# Recognizing a hydrophobic pocket with an acidic rim

A site that sets hydrocarbon beside charge poses a double problem. Nonpolar side chains are readily buried, but a carboxylate gives up its water at a cost, which a binder must repay with well-placed hydrogen bonds. The target here, a NIPSNAP domain-containing protein from Actinomycetes, presents such a site: a hydrophobic pocket between helices, bordered by acidic residues. The binder is a nanobody (VHH). All structures and binding effects described here come from computational prediction, and none is measured.

Target sequence: MAEYMLAQLRLRYGFATLERYNATMPLVRDLFESQGIRLRHGVVTRVGPLFEAWNLWEIEDQGHVARAFAALASSPSPEFETVAQALDEIVVSEDVRYLESLPFSPV

Starting nanobody: QLQLVESGGGLVQAGGSLRLSCTASGSVGTMGWFRQGPGKEREFVASITRHWGFAYYVDSVKGRFTISRDNAKNTLYLQMNSLKSEDTAVYYCAAKRFGGGSEYEHWGKGTRVTVSS

Folding the sequences together gives this model.
């Protein structure tokens, strides 16, 4: 069974924030991918709560994200620092869920 | 009216340790510690981001000070080890607006740390 972490982000209201989010998330993806965490899907609402983004990450287990953060923070790159500052300026809240795939899931 | 309240300051001998706390009355973004020594301008000491917990330190305290935060309690900490006389200062807690810009908008009244030789 595949395991996932779903990050549900509420962003500061405004298209400028969404532009910055779109510029920041490739750095987040690359940092997490260096730790074996793969972004499967990134979406933003078109109808419903505006400026809400969902990111589905494939992980090895529930502790994988904590180990990745520990590794990235122990020798932080300029990209890590850039992302850490940008997220604090644009993200209002984050809800995280740890999930596993069900048998009917196509992947 | 967001409030930041520091505590934990006091008199300590050189080589000793002290732990500062700062409680915010509500949610804040990046939090940090600044200090102002006798006859000196206020200087940055350390900061920590909310979402990724990235800690940043001025070079003079790296390896000796550890910043941390507990977002559930809206509380910032500074563990100060191997204290030196040059660490004597009033230490200020500061915070950036939650989901806001890059400036520290909220400040505490400070807590005094005195390191005796």
């Amino acid at each position: 069974m595949a395991e996932y972490m779903l990050a549900q982000l509420r962003l500061r209201y405004g298209f400028a924030t969404l532009e910055r989010y779109n510029a920041t998330m490739p750095l987040v993806r690359d940092l997490f991918e260096s730790q074996g965490i793969r972004l499967r899907h990134g979406v933003v609402t078109r109808v419903g709560p505006l400026f809400e983004a969902w990111n589905l990450w494939e992980i090895e287990d529930q502790g994988h994200v904590a180990r990745a953060f520990a590794a990235l923070a122990s020798s932080p790159s300029p990209e890590f620092e850039t992302v850490a500052q940008a997220l604090d300026e644009i993200v209002v809240s984050e809800d995280v869920r740890y999930l596993e795939s069900l048998p009917f899931s196509p992947v | 009216q967001l409030q930041l309240v520091e505590s934990g300051g006091g008199l300590v001998q050189a080589g000793g340790s002290l732990r500062l706390s700062c409680t915010a009355s509500g949610s804040v973004g990046t939090m940090g510690w600044f200090r102002q020594g006798p006859g000196k301008e206020r200087e940055f000491v350390a900061s920590i981001t909310r979402h990724w917990g990235f800690a940043y330190y001025v070079d003079s305290v790296k390896g000796r000070f550890t910043i941390s935060r507990d977002n559930a309690k809206n509380t910032l900490y500074l563990q100060m080890n191997s204290l030196k006389s040059e660490d004597t200062a009033v230490y200020y807690c500061a915070a950036k607006r939650f989901g806001g810009g890059s400036e520290y908008e909220h400040w505490g009244k400070g807590t005094r740390v005195t390191v005796s030789s």

Numbering is sequential along each chain and follows no antibody scheme. Target residues V28, L31, F32, F69, F80, V83, A84 and L87 line the pocket, while E81, Q85, D88 and E89 form a polar, helical rim. The nanobody approaches with its binding loops, CDR1, CDR2 and CDR3. Each candidate is made from, and compared with, the best design so far, called the parent sequence.

## The pocket and the CDR2 loop

The first candidate combines H51Y and W52Y in CDR2, and predicted affinity decreases sharply. In the parent sequence, binder W52 lies against the pocket lining. Its neighbor H51 rests on target L87 and D88 and hydrogen-bonds to the backbone of target V91, while its own backbone bonds to D88. With the tyrosines, no reliable complex emerges. Tyrosine is larger than histidine and smaller than tryptophan, so either position could be mismatched.

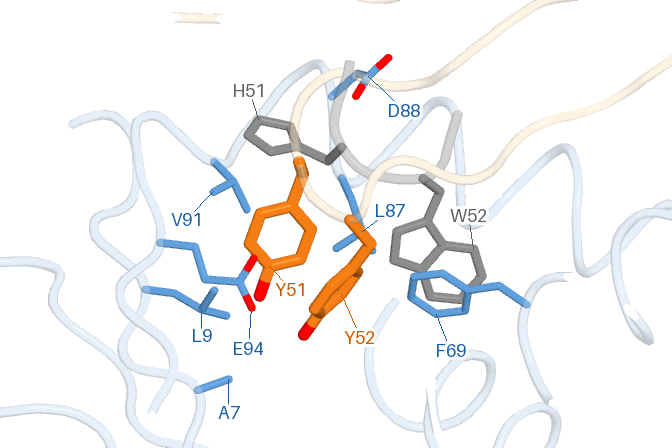
H51Y and W52Y near target F69, L87, D88 and V91, with old side chains in gray, new ones in orange and target residues in blue. Throughout, dashed lines are the polar contacts of just the one model drawn; the text follows the consensus of the predictions, so the two can differ.

Pairing W52G with G101D gives a far poorer predicted binder. Glycine removes the whole indole ring from the pocket, and aspartate adds negative charge where CDR3 grazes target E89. Both are plausible liabilities, but the model finds no dependable arrangement in which to examine them.

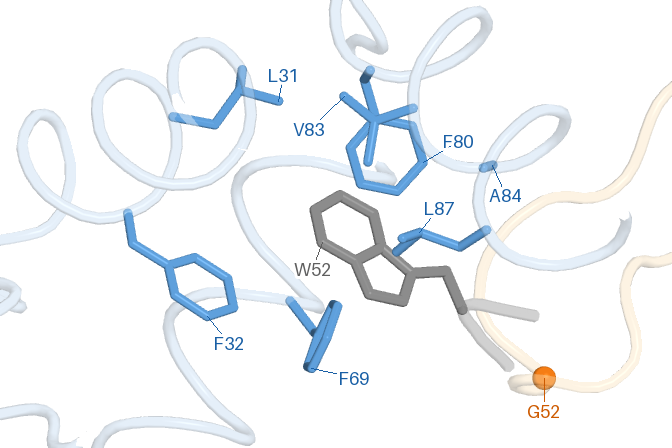
W52G overlaid on the parent's pose, among target L31, F32, F69, F80 and L87.

With W52Y and R97Q, the nanobody is much less likely to bind, by the model, and its placement is uncertain. Binder R97, in CDR3, has no persistent target contact in this parent. Suspicion therefore falls on position 52, where tyrosine offers less ring surface and would bring a hydroxyl into nonpolar surroundings.

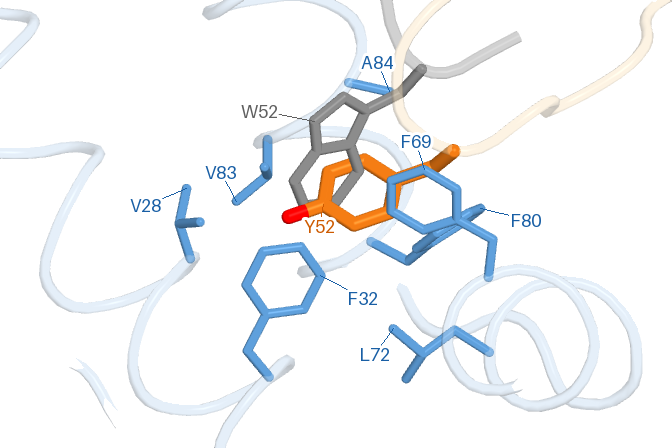
W52Y with target V28, F32, F69, F80 and V83.

T49K together with R97Q is predicted to be very harmful. Binder T49, near the start of CDR2, fits against A84 and D88 on the target helix, and the mutant yields no credible complex. Lysine might seem a natural partner for aspartate, but its length may not suit so close an approach. A contribution from R97Q cannot be excluded.

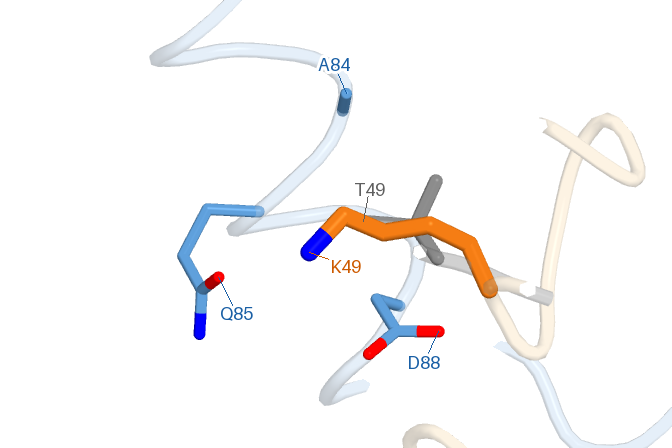
T49K beside target A84, Q85 and D88.

When H51N is made alone, predicted affinity increases. Asparagine keeps the contact with target L87 and the backbone hydrogen bond to D88. It gives up histidine's contacts with target V91, but bonds to the L87 backbone and adds a side-chain bond to D88. Nearby, binder Y56 gains a hydrogen bond to target Q85. The compact amide probably satisfies the polar groups at this end of the helix better than the imidazole ring does. H51N is carried forward.

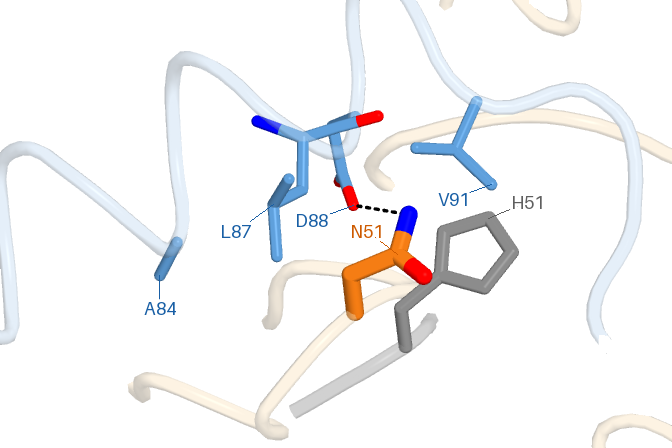
H51N with target A84, L87, D88 and V91.

## The flanking loops and the pocket edge

The CDR3 mutations R97Y and F98L make a better predicted binder. In the current parent, binder R97 lies near target R12, a strand residue of the same charge. Tyrosine removes that charge without making a lasting contact of its own, and leucine takes over phenylalanine's contact with target V92. Binder G99 also gains a main-chain hydrogen bond with the backbone of target D88. Relief of repulsion, a closer seating of the loop, or both could account for the gain. Both mutations join the parent sequence.

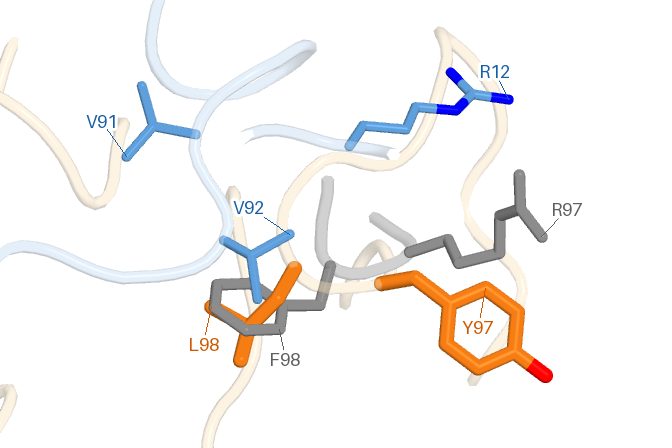
R97Y and F98L near target R12, V91 and V92.

N51F combined with W52G decreases predicted affinity steeply. Phenylalanine spreads over target L87, D88, V91 and E94 and keeps the backbone bond to D88, but it cannot supply asparagine's side-chain bond. Glycine only brushes target F69, A73 and F80, and binder Y56 loses its packing against target Q85. Extra contact at the edge apparently cannot offset a vacant pocket and a lost polar interaction.

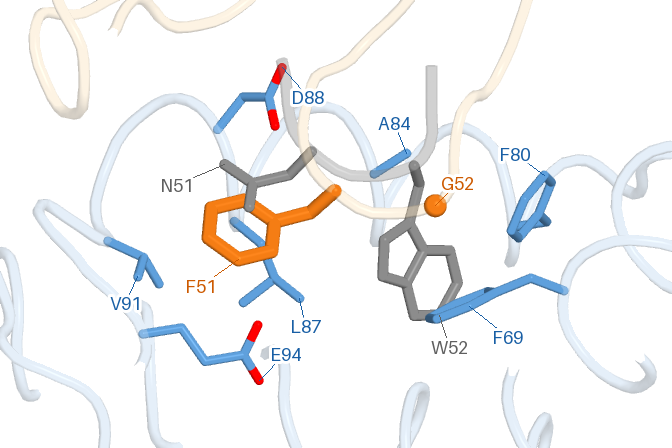
N51F and W52G with target F69, F80, L87, D88, V91 and E94.

G29L, a single mutation in CDR1, is predicted to be severely harmful. Binder G29 makes glancing contact with target D88, and the adjacent T30 hydrogen-bonds to that aspartate through both backbone and side chain. With leucine, the model cannot place the nanobody reliably. There may be no room for the side chain, or the loop may need a backbone shape that glycine adopts most easily.

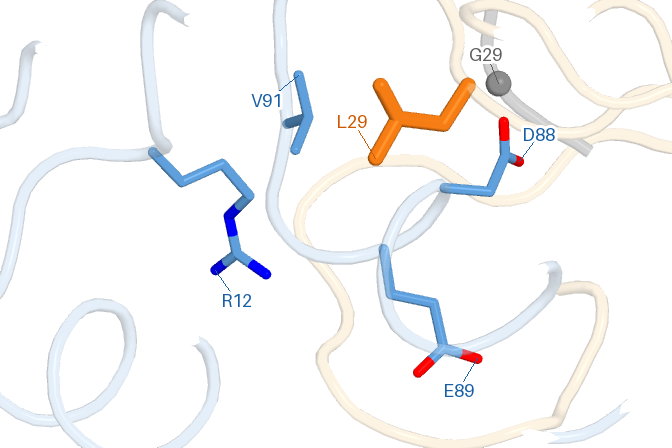
G29L near target R12, D88, E89 and V91.

The candidate bearing G29L and G99D is a much poorer predicted binder, with no well-defined complex. Aspartate would put a negative charge where the CDR3 backbone bonds to target D88, inviting repulsion. Since G29L is so damaging alone, however, this result says little about position 99.

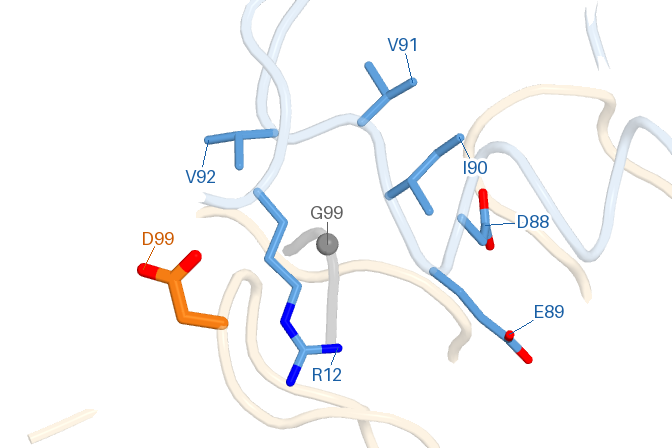
G99D superimposed on the parent's pose, with target R12, D88, E89 and V92.

## The aromatic contacts and the strand beside them

Predicted affinity increases with F54Y and E105A. In CDR2, tyrosine preserves phenylalanine's packing against target P76, F80 and E81, and its hydroxyl adds a hydrogen bond to E81. Binder position 105 has no regular target contact as either glutamate or alanine, although removing a negative charge could ease the approach to an acidic site. The two effects are not separated, and both mutations are kept.

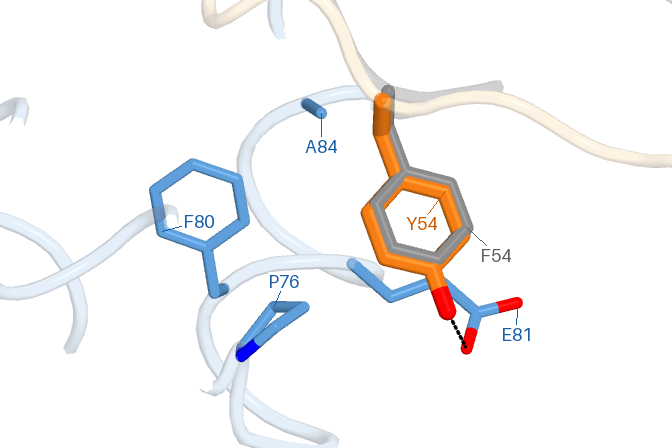
F54Y beside target P76, F80, E81 and A84.

W52L on its own leaves the nanobody far less likely to bind, by the model. Leucine still meets target F69, F80, V83 and A84, but no longer reaches V28, L31, F32 or L87. This candidate isolates position 52 and suggests that hydrophobicity is not enough. The pocket seems to need the breadth of an indole, a reading that also fits the tyrosine and glycine candidates.

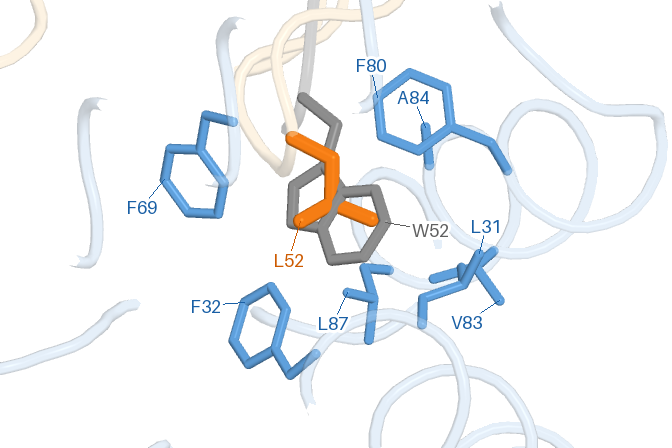
W52L among target L31, F32, F69, F80, V83, A84 and L87.

L98F with G100Q, both in CDR3, is predicted to do substantial harm. In this parent, binder L98 only skims target D88, V91 and V92, and phenylalanine adds a faint contact with R12. Glutamine keeps the light contacts that G100 makes with target R12 and E89 but loses the one with D88. These small shifts hardly explain the outcome. Binder T30 also loses its backbone bond to D88, so a bulkier CDR3 may disturb the seating of CDR1.

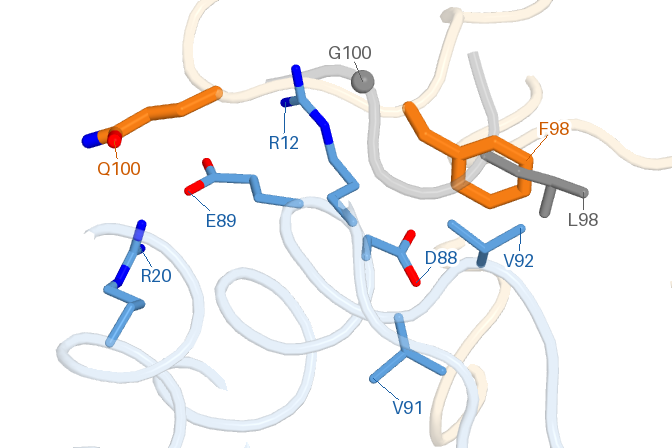
L98F and G100Q with target R12, D88, E89, V91 and V92.

## The face of the acidic helix

Introducing T49E and R50I causes a large decrease in predicted affinity. In the parent sequence, binder T49 sits against target A84 and D88, and the backbone of binder R50 bonds to D88. The mutant has no trustworthy binding geometry. Glutamate would bring one carboxylate up to another, while isoleucine removes a positive charge and could alter the loop's shape.

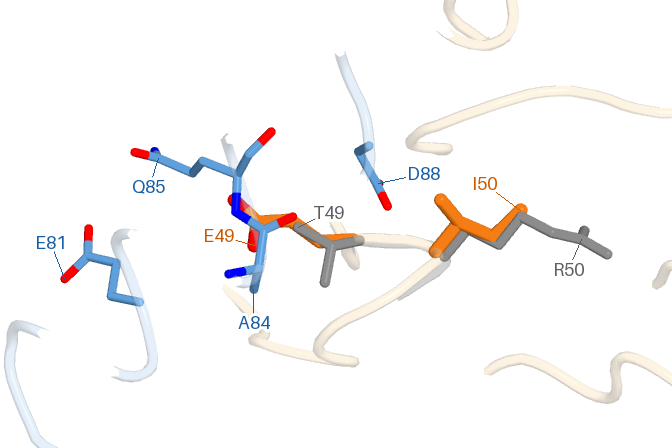
T49E and R50I laid over the parent's pose, with target E81, A84, Q85 and D88.

T49V plus Y56R yields a far poorer predicted binder, whose position on the target is unresolved. Valine has nearly the shape of threonine but lacks its hydroxyl. Binder Y56, at the far end of CDR2, both packs against and hydrogen-bonds to target E81 and Q85 in the parent. A flexible arginine may not reproduce that fit despite its complementary charge. Either mutation could be responsible.

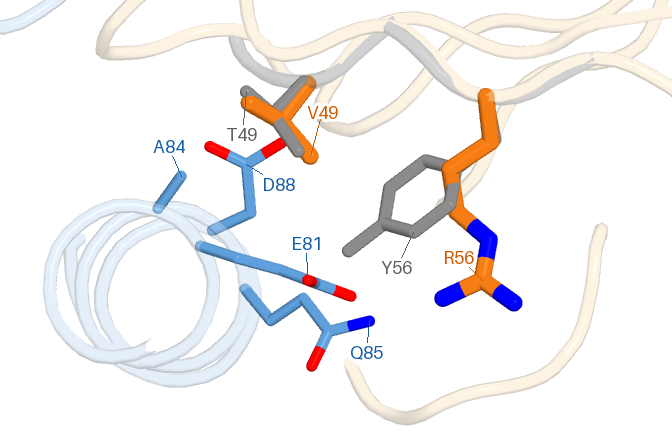
T49V and Y56R overlaid on the parent's pose, beside target E81, A84, Q85 and D88.

The pair T49L and Y54V is predicted to be highly harmful. Leucine still contacts target A84 and D88, but valine retains only F80, losing P76 and E81. Binder N51 also loses its packing with target L87 and its side-chain bond to D88, and binder Y56 no longer bonds to E81. More bulk at one position and less at the other may shift the whole loop along the helix.

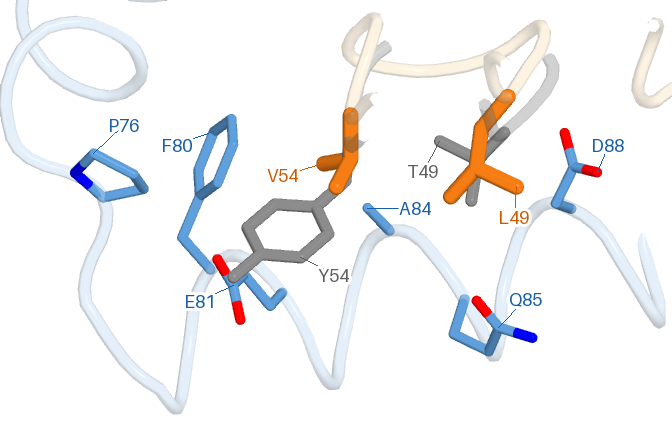
T49L and Y54V with target P76, F80, E81, A84 and D88.

T30S with Y54F is predicted to be harmless, leaving modelled affinity about the same. Serine maintains threonine's backbone and side-chain bonds to target D88, so the methyl group appears dispensable. Phenylalanine keeps the ring contacts with target P76, F80 and E81 but lacks the hydrogen bond. Unless serine compensates, that bond contributes little, which cautions against crediting it for the earlier gain from F54Y and E105A. The parent sequence stays as it is.

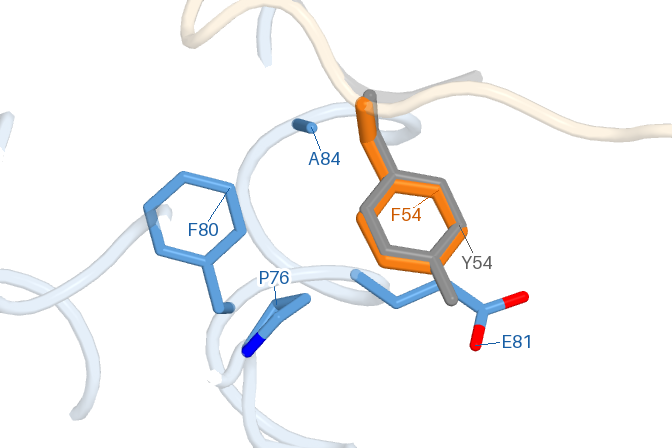
Y54F beside target P76, F80, E81 and A84.

When T49L accompanies Y54F, predicted affinity decreases greatly and no convincing complex forms. Because Y54F is tolerated in the preceding candidate, leucine is the likelier cause. It probably crowds target A84 and D88, where threonine fits closely.

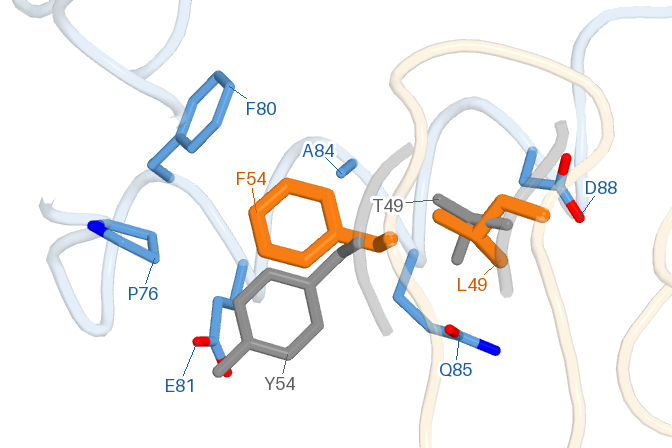
T49L and Y54F with target P76, F80, E81, A84, Q85 and D88.

A nanobody carrying T49R and G100E is much less likely to bind, by the model, which gives it no settled placement. Arginine would have to fit a long side chain into threonine's space against target A84 and D88. Glutamate at binder position 100 could meet target R12, but would also approach the acidic D88 and E89. Crowding and repulsion are both possible.

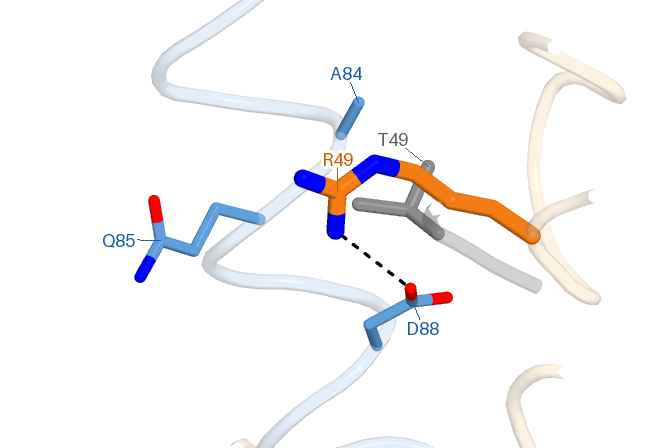
T49R beside target A84, Q85 and D88.

T49D and Y56E together make a much poorer predicted binder, with no reliable bound structure. Aspartate would face target D88, and glutamate would replace the ring that lies against target E81 and Q85. Repulsion at both places, along with lost packing, is a reasonable explanation.

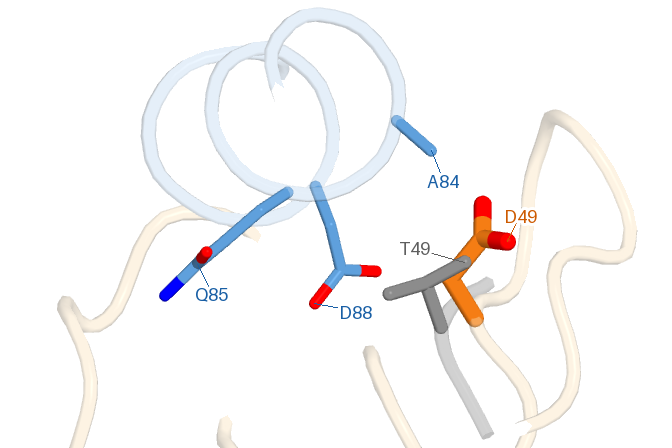
T49D with target A84, Q85 and D88.

## The interface as a whole

The best design carries H51N, F54Y, R97Y, F98L and E105A. It is a far better predicted binder than the starting nanobody, and its interface is modelled with confidence.

Final nanobody: QLQLVESGGGLVQAGGSLRLSCTASGSVGTMGWFRQGPGKEREFVASITRNWGYAYYVDSVKGRFTISRDNAKNTLYLQMNSLKSEDTAVYYCAAKYLGGGSEYAHWGKGTRVTVSS

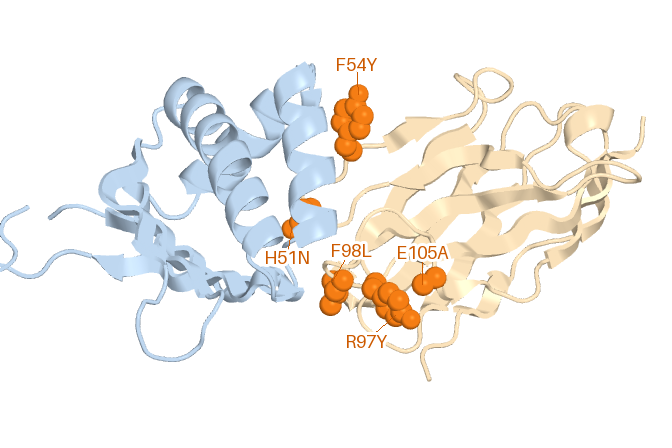
The final complex, with the target in pale blue, the nanobody in pale orange and the side chains that differ from the start as orange spheres.

For the hydrophobic pocket, the predictions favor tryptophan at binder position 52. Beside it they favor an aromatic ring at 54, either tyrosine or phenylalanine, and a tyrosine at 56 to meet target E81 and Q85.

On the rim, the favored arrangement surrounds target D88 with neutral hydrogen-bonding groups: a small hydroxyl side chain at binder position 30, asparagine at 51, and backbone groups at 30, 50, 51 and 99. Compact, uncharged threonine is the safest choice at 49, although every replacement there comes with a second mutation. Glycine is preferred at 29, and CDR3 fares best with neutral tyrosine at 97 and leucine at 98, followed by its glycines.

The predictions argue against shrinking the side chain in the pocket, adding bulk where the loops run close to the helix, and placing carboxylates opposite the acidic rim. Nor do they reward lysine or arginine placed against that helix. By the model, this target favors a filled pocket and closely fitted hydrogen bonds over simple pairing of opposite charges.